Q: The site on this gammaproteobacterial peptidoglycan-associated lipoprotein mixes hydrophobic helix faces, an exposed strand edge and a cluster of basic side chains. How does a nanobody cover all three? Here are the sequences, each numbered consecutively rather than by an antibody scheme.

Target: MLTLTSCVANPSYKVTVEGHADERGTPEYNISLGERRANAVKMYLQGKGVSADQISIVSYGKEKPAVLGHDEAAYAKNRRAVLVY

Starting nanobody: QVQLQESGGGLVQAGGSLRLSCAASGRTDSILSVGWFRKAPGKEREFVAAINLVTDSTYYADSVKGRFAFSRDNAKNTVYLQMNSLKPEDTAVYYCVAANAVFDEPPYEDLYNYWGQGTQVTVSS

Predicted structure:
Amino acid sequence: MLTLTSCVANPSYKVTVEGHADERGTPEYNISLGERRANAVKMYLQGKGVSADQISIVSYGKEKPAVLGHDEAAYAKNRRAVLVY
Amino acid sequence: QVQLQESGGGLVQAGGSLRLSCAASGRTDSILSVGWFRKAPGKEREFVAAINLVTDSTYYADSVKGRFAFSRDNAKNTVYLQMNSLKPEDTAVYYCVAANAVFDEPPYEDLYNYWGQGTQVTVSS
């Protein structure tokens, strides 16, 4: 399975950057935070040669947690940006 | 699939230095975070260091700050952990780890999708 190199070699391939936050704060703040995380990854991918039109970003804010829980370990795992193909 | 191979472990006297290497192969383009954990006999596995490849931010466990330094060679898909002023307490199997994600706070084992086989570091007094 190919990933980032595939996108550079194959202009029709797409990748999505999902931005996420933990549950603390307002929904609007968490959407914005997820967007900032995803944007940083998009900029990084563009620096590696992936075209902007191959990269989608989406922020789920706090709505798609990786783990459930209310302690700092759970929160740390939810504050993330993830590549999805 | 990503495969991680550690090297550079060995036996060293207290006060000495070692440099660990972690070479990645396979689908390495998707790696966004790299780190190191260690497991000493009779202890739980613990976080040592991590780097967020998107921001170049580095993180170190308090027990190694100022003594260990992260670096990388992007052309070789390799990261390094320079370990200076080694103490007997640093004796452990060291695991390179990686993820297809970035995290604000990287010290948790289950953030990492890929694990190396480990390399033994032994520090004698």

A: In the starting model, CDR1 and CDR2 cover the target's V41 and Y44, while CDR3 pairs with its strand at A81 and L83 and offers acidic groups to its R37, K77 and R79. Every structure here, and every verdict on whether binding rises, falls or holds, is computed rather than measured.

Q: What does L32→F in CDR1 do?

A: Computed binding goes down sharply. The binder's leucine nestles against target V41, Y44 and L83, but the mutant has no reliable binding geometry. The ring may be hard to accommodate in this setting.

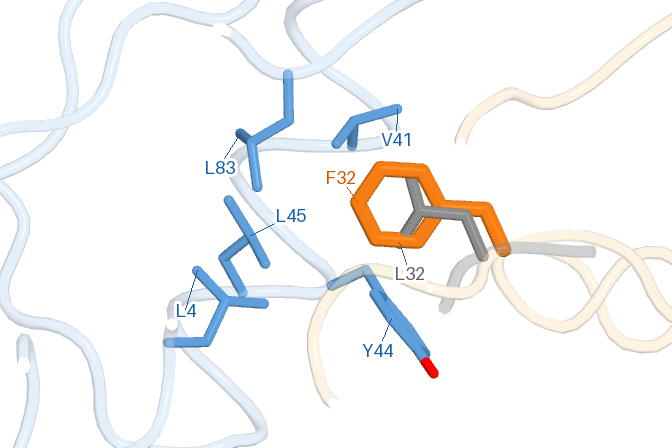
L32→F beside target V41, Y44 and L83, with the old side chain gray, the new one orange and target residues blue. The close-ups each come from a single predicted structure, whose polar contacts are dashed; the text counts only contacts that most of the models share.

Q: And V54→P/Y108→A/L111→D?

A: Predicted affinity is far lower, and the model cannot place the mutant with confidence. CDR2's V54 covers target A40, V41 and Y44; in CDR3, Y108 lies along target A73, A76 and K77, and L111 against K77. Disturbing both helix contacts at once may be too costly.

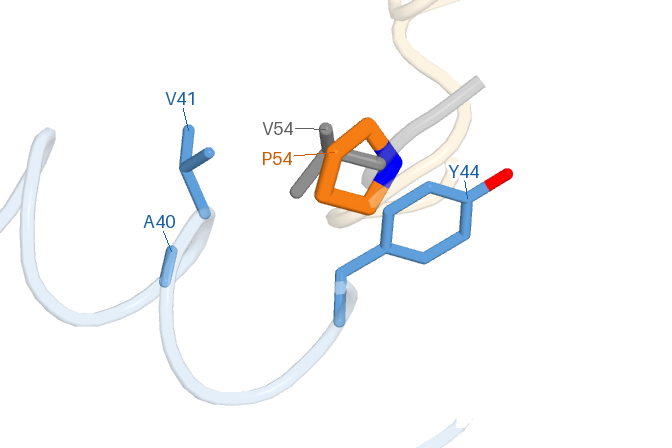
V54→P with target A40, V41 and Y44.

Q: What about R27→S in CDR1?

A: Computed binding holds steady. Serine touches target T3 just as arginine does, so this contact seems to need neither length nor charge.

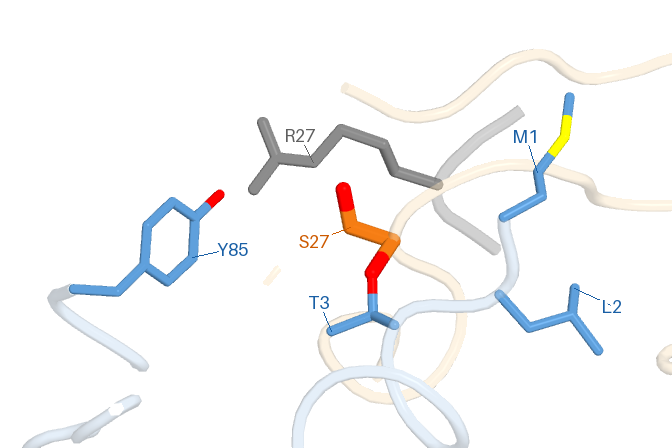
R27→S near target T3 and Y85.

Q: How does D29→L/S30→N/D104→Q fare?

A: It is about level by the score. In CDR1, L29 gives up hydrogen bonds to target T5 and meets C7, while N30 turns a glancing contact with target Y85 into a hydrogen bond. In CDR3, Q104 replaces salt bridges to target R37 and R79 with hydrogen bonds. Gains and losses may cancel, and the starting design remains the current lead.

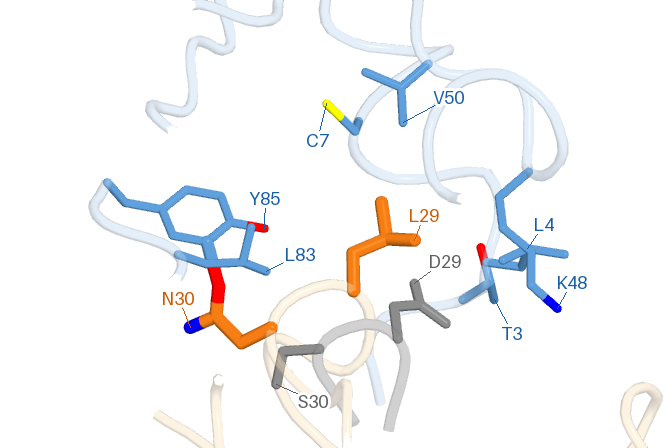
D29→L/S30→N near target L4, C7 and Y85.

Q: And S30→T/N100→S/D104→L?

A: This mutant underperforms in silico and has no dependable docked structure. The binder's S30 only grazes the target, and N100 binds target L83 through its backbone. Leucine at 104 cannot pair with the target's R37 and R79, a plausible but unisolated cause.

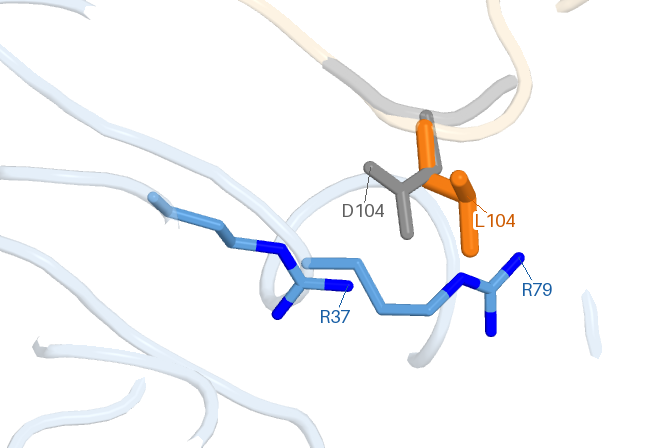
D104→L with target R37 and R79.

Q: What happens with L111→M in CDR3?

A: Predicted affinity is much higher, making this the current lead. Leucine reaches only target K77, whereas methionine spans A76 and K77. The binder's F103 also gains K77, though its D104 sits less snugly against target R79. A longer, flexible chain probably fits better over the alanine and the lysine's hydrocarbon stem.

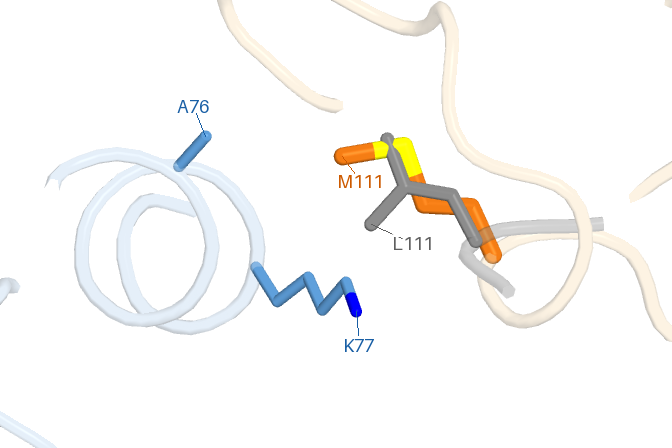
L111→M with target A76 and K77.

Q: On that lead, what does R27→K/D29→Y/N100→L do?

A: It is expected to reduce affinity. In the lead, CDR1 sits a little differently: R27 touches target T5 and Y85, and D29 hydrogen-bonds to target S6 and C7. K27 merely brushes S6, Y29 moves to Y85, and L100 keeps only the backbone pairing with target L83. Lost polar contacts could explain it, as could binder R72 nearing the like-charged target K48.

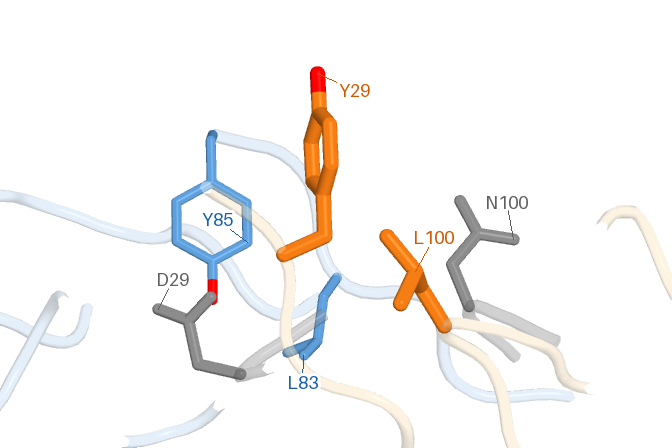
D29→Y/N100→L near target L83 and Y85, with the old binder laid onto the new pose.

Q: And E105→D in CDR3?

A: Predicted affinity is essentially unchanged. Either acid lies near target E72, so shortening it apparently leaves the repulsion in place.

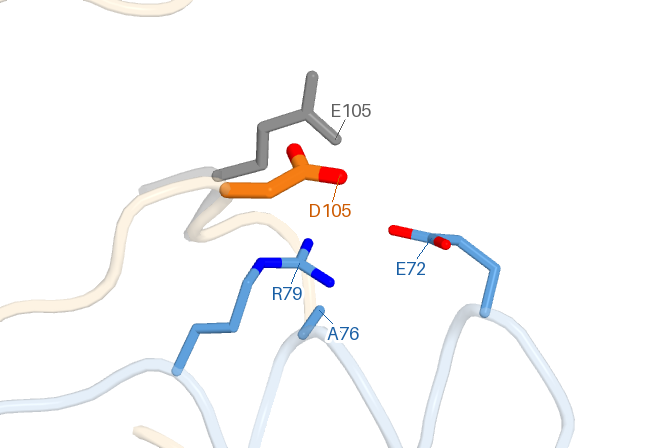
E105→D with target E72, A76 and R79.

Q: What about D29→E/F103→Y/D110→T?

A: The mutant roughly matches the current lead in silico and is not kept. E29 preserves the bonds to target S6 and C7 and adds contact with V50, and Y103 still lies against target K77 and R80. T110 forfeits the salt bridge to K77, which is either dispensable or offset here.

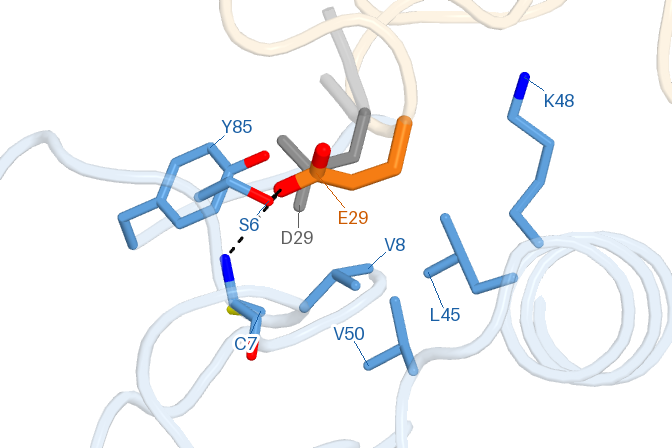
D29→E near target S6, C7 and V50.

Q: How does L32→T/V102→I/D104→K compare?

A: It is far inferior by the score. T32 keeps target L83 but loses V41 and Y44. I102 retains the backbone bond to target A81 without the close fit, and K104 abandons both salt bridges, bringing positive charge toward the target's arginines. Hydrophobic cover and charge pairing probably both suffer.

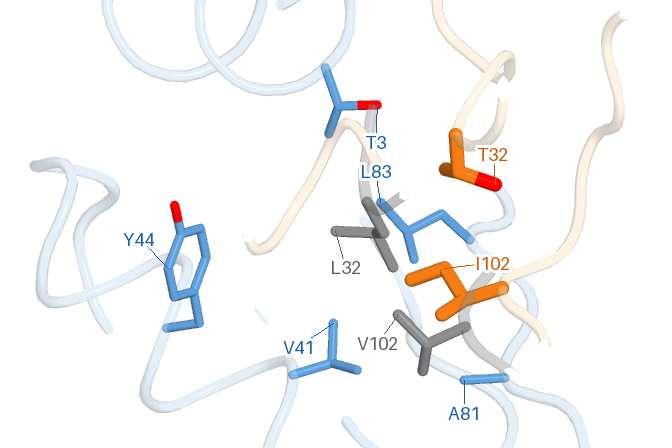
L32→T/V102→I with target V41, Y44, A81 and L83.

Q: And R27→K/L32→Y/V102→N?

A: Computed binding drops steeply, with no trustworthy model of the complex. The binder's L32 and V102 rest on nonpolar target residues, including V41 and A81, where a hydroxyl or amide may find no partner. K27's share is unknown.

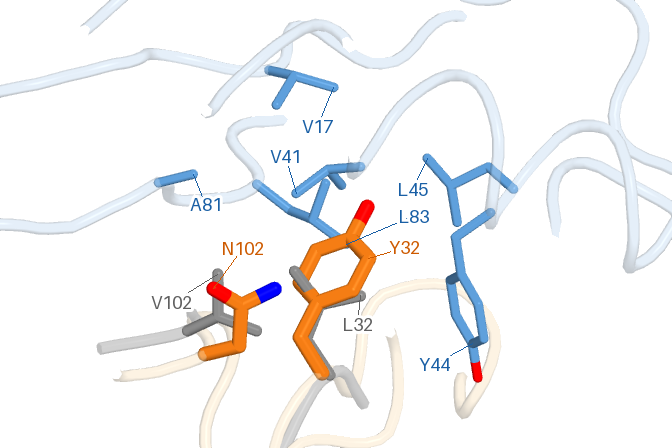
L32→Y/V102→N near target V41, Y44 and A81, with the mutant laid onto the earlier design's pose.

Q: What does L53→I/Y108→W/M111→I give?

A: Predicted affinity is much lower. In CDR2, I53 all but leaves target Y44, and in CDR3 both W108 and I111 lose target A76. All three stay hydrophobic, which suggests that shape matters on these helices.

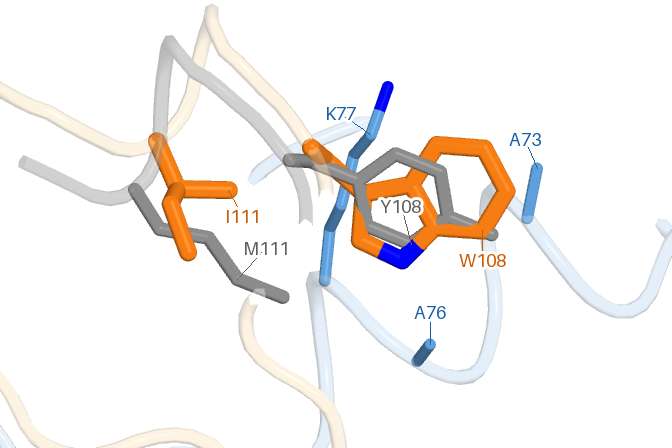
Y108→W/M111→I with target A73, A76 and K77.

Q: And A101→R/V102→Q/D110→A?

A: This is expected to reduce affinity greatly, and its placement is uncertain. The binder's A101 and V102 lie against target V82 and A81, so long polar replacements might disrupt the strand pairing. A110 also cannot form the salt bridge to target K77.

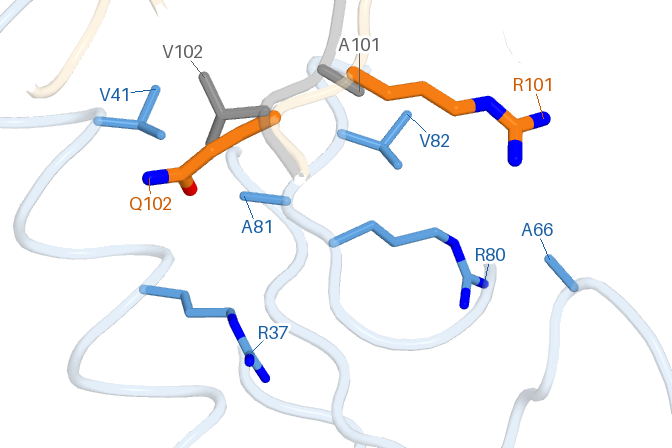
A101→R/V102→Q near target R37, A81 and V82.

Q: What about T55→G/S57→R/M111→L?

A: It underperforms by a wide margin in silico. CDR2 positions 55 and 57 make no lasting target contact before or after. Restoring leucine at 111 loses target A76, and binder F103 loses target K77. That mirrors the earlier gain from methionine, though the CDR2 changes could contribute.

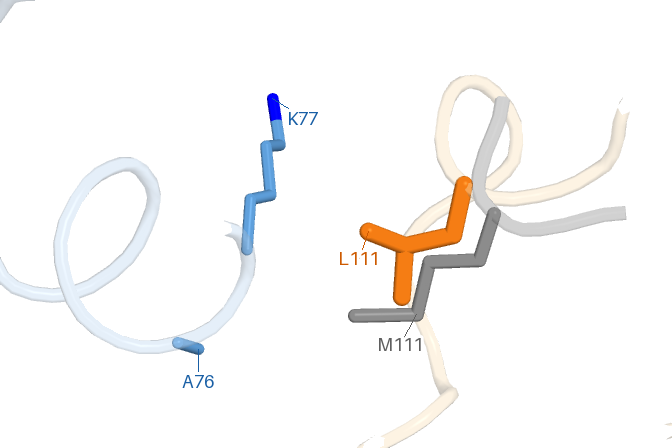
M111→L with target A76 and K77.

Q: How does L53→Y fare alone?

A: Computed binding goes down. Both side chains contact target Y44, while CDR1 shifts from target S6 toward M1, T3 and L4. The contacts give no clear reason for the decline.

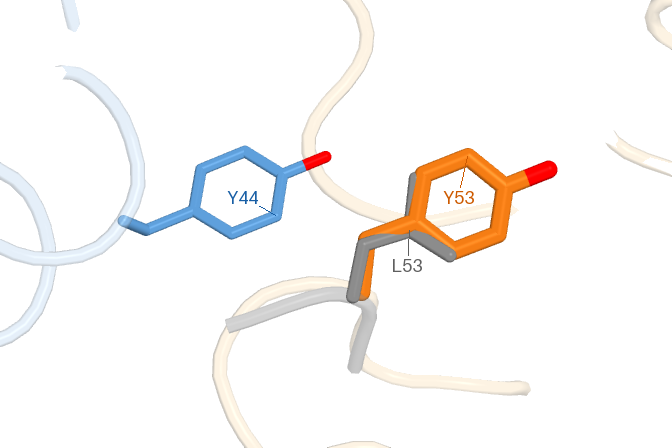
L53→Y with target Y44.

Q: And L32→F, now with M111 present?

A: Predicted affinity is far lower. The ring adds target L45 to leucine's contacts, but binder N100 loses its hydrogen bonds to target L83, and D29 loosens from target S6. The extra bulk may displace neighbors in this setting.

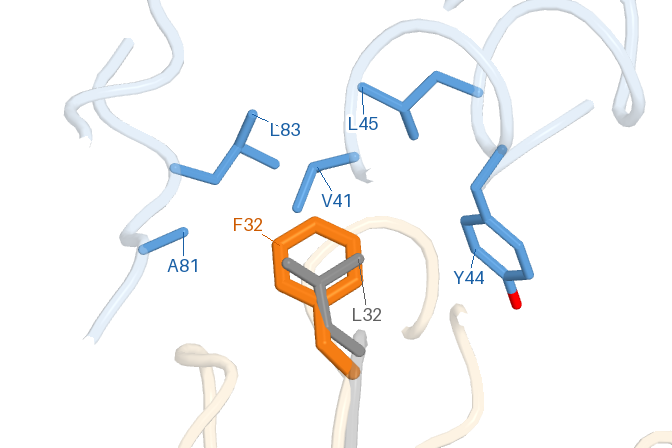
L32→F with target V41, Y44, L45 and L83.

Q: What does V102→M/E105→D/P107→G in CDR3 do?

A: It outperforms the current lead in silico and replaces it. M102 keeps the backbone bond to target A81 and extends to R37 and V41. D105 leaves target E72 for A76, while position 107 stays clear of the target. Since E105→D alone is neutral, methionine's reach is a likely contributor, although glycine may help by reshaping the loop.

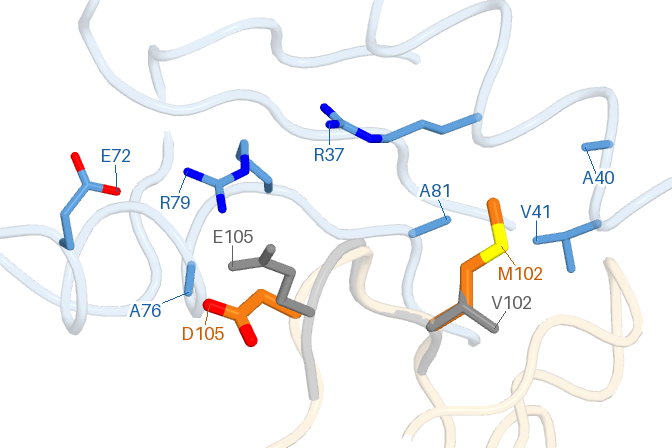
V102→M/E105→D near target R37, V41, E72, A76 and A81.

Q: And D29→R/L32→F/L53→Y on that lead?

A: Computed binding goes up, and these changes are kept. R29 trades target S6 and C7 for L4 and V8, hydrogen-bonding to T5 and the backbone of K48. F32 adds target L45, Y53 stays on target Y44, and binder D105 gains a salt bridge to target R79.

Both aromatic changes lower predicted affinity when made alone in earlier leads, so R29 or the altered CDR3 may accommodate them. Binder N100 again loses its backbone pairing with target L83, so that loss alone seems insufficient to explain the earlier drop.

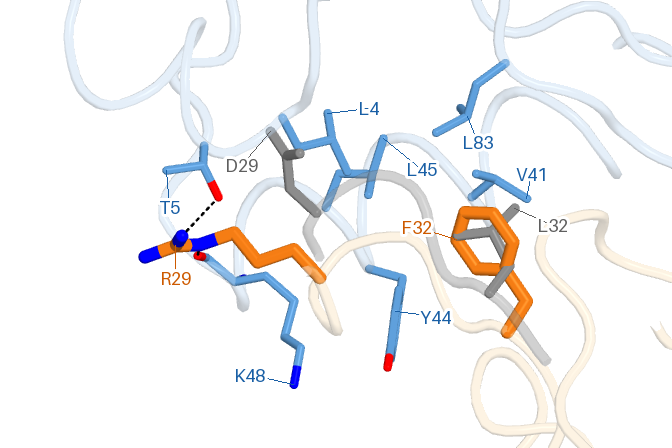
D29→R/L32→F near target L4, T5, Y44, L45 and K48.

Q: Which design is best overall?

A: That last mutant, which carries D29→R/L32→F/L53→Y/V102→M/E105→D/P107→G/L111→M. Its interface is confidently modelled, and its predicted affinity is far above the start's.

Final nanobody: QVQLQESGGGLVQAGGSLRLSCAASGRTRSIFSVGWFRKAPGKEREFVAAINYVTDSTYYADSVKGRFAFSRDNAKNTVYLQMNSLKPEDTAVYYCVAANAMFDDPGYEDMYNYWGQGTQVTVSS

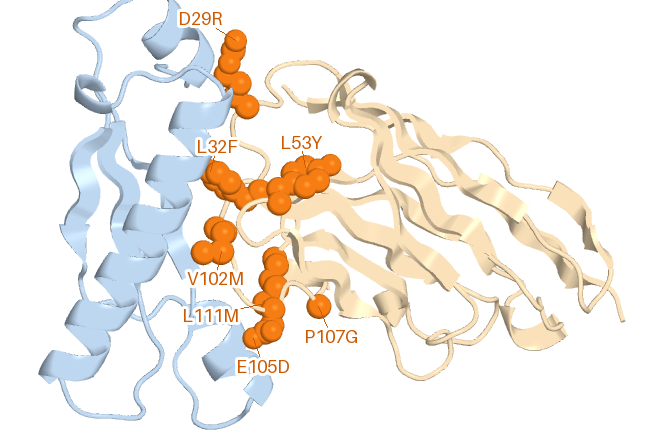
The final complex, with the target pale blue, the binder pale orange and side chains that differ from the start as orange spheres.

Q: So what does this target want from a binder?

A: The predictions favor hydrophobic cover of target V41 and Y44 from binder positions 32, 53 and 54. Leucine suits 32 and 53, with aromatics favored there only alongside R29 and the revised CDR3. Methionine at 111, the clearest single gain, joins Y108 over target A76 and K77, with an aromatic at 103 against K77 and R80. Methionine at 102 pairs with the target's strand while reaching V41. Acids at 104 and 105 complement target R37 and R79, though glutamine at 104 is tolerated in one combination.

Position 27 appears forgiving. The predictions disfavor isolated aromatic changes at 32 or 53 and, on evidence from combined changes, polar residues at 32 or 102, leucine or lysine at 104, and changes at 108 or 111 that uncover target A76.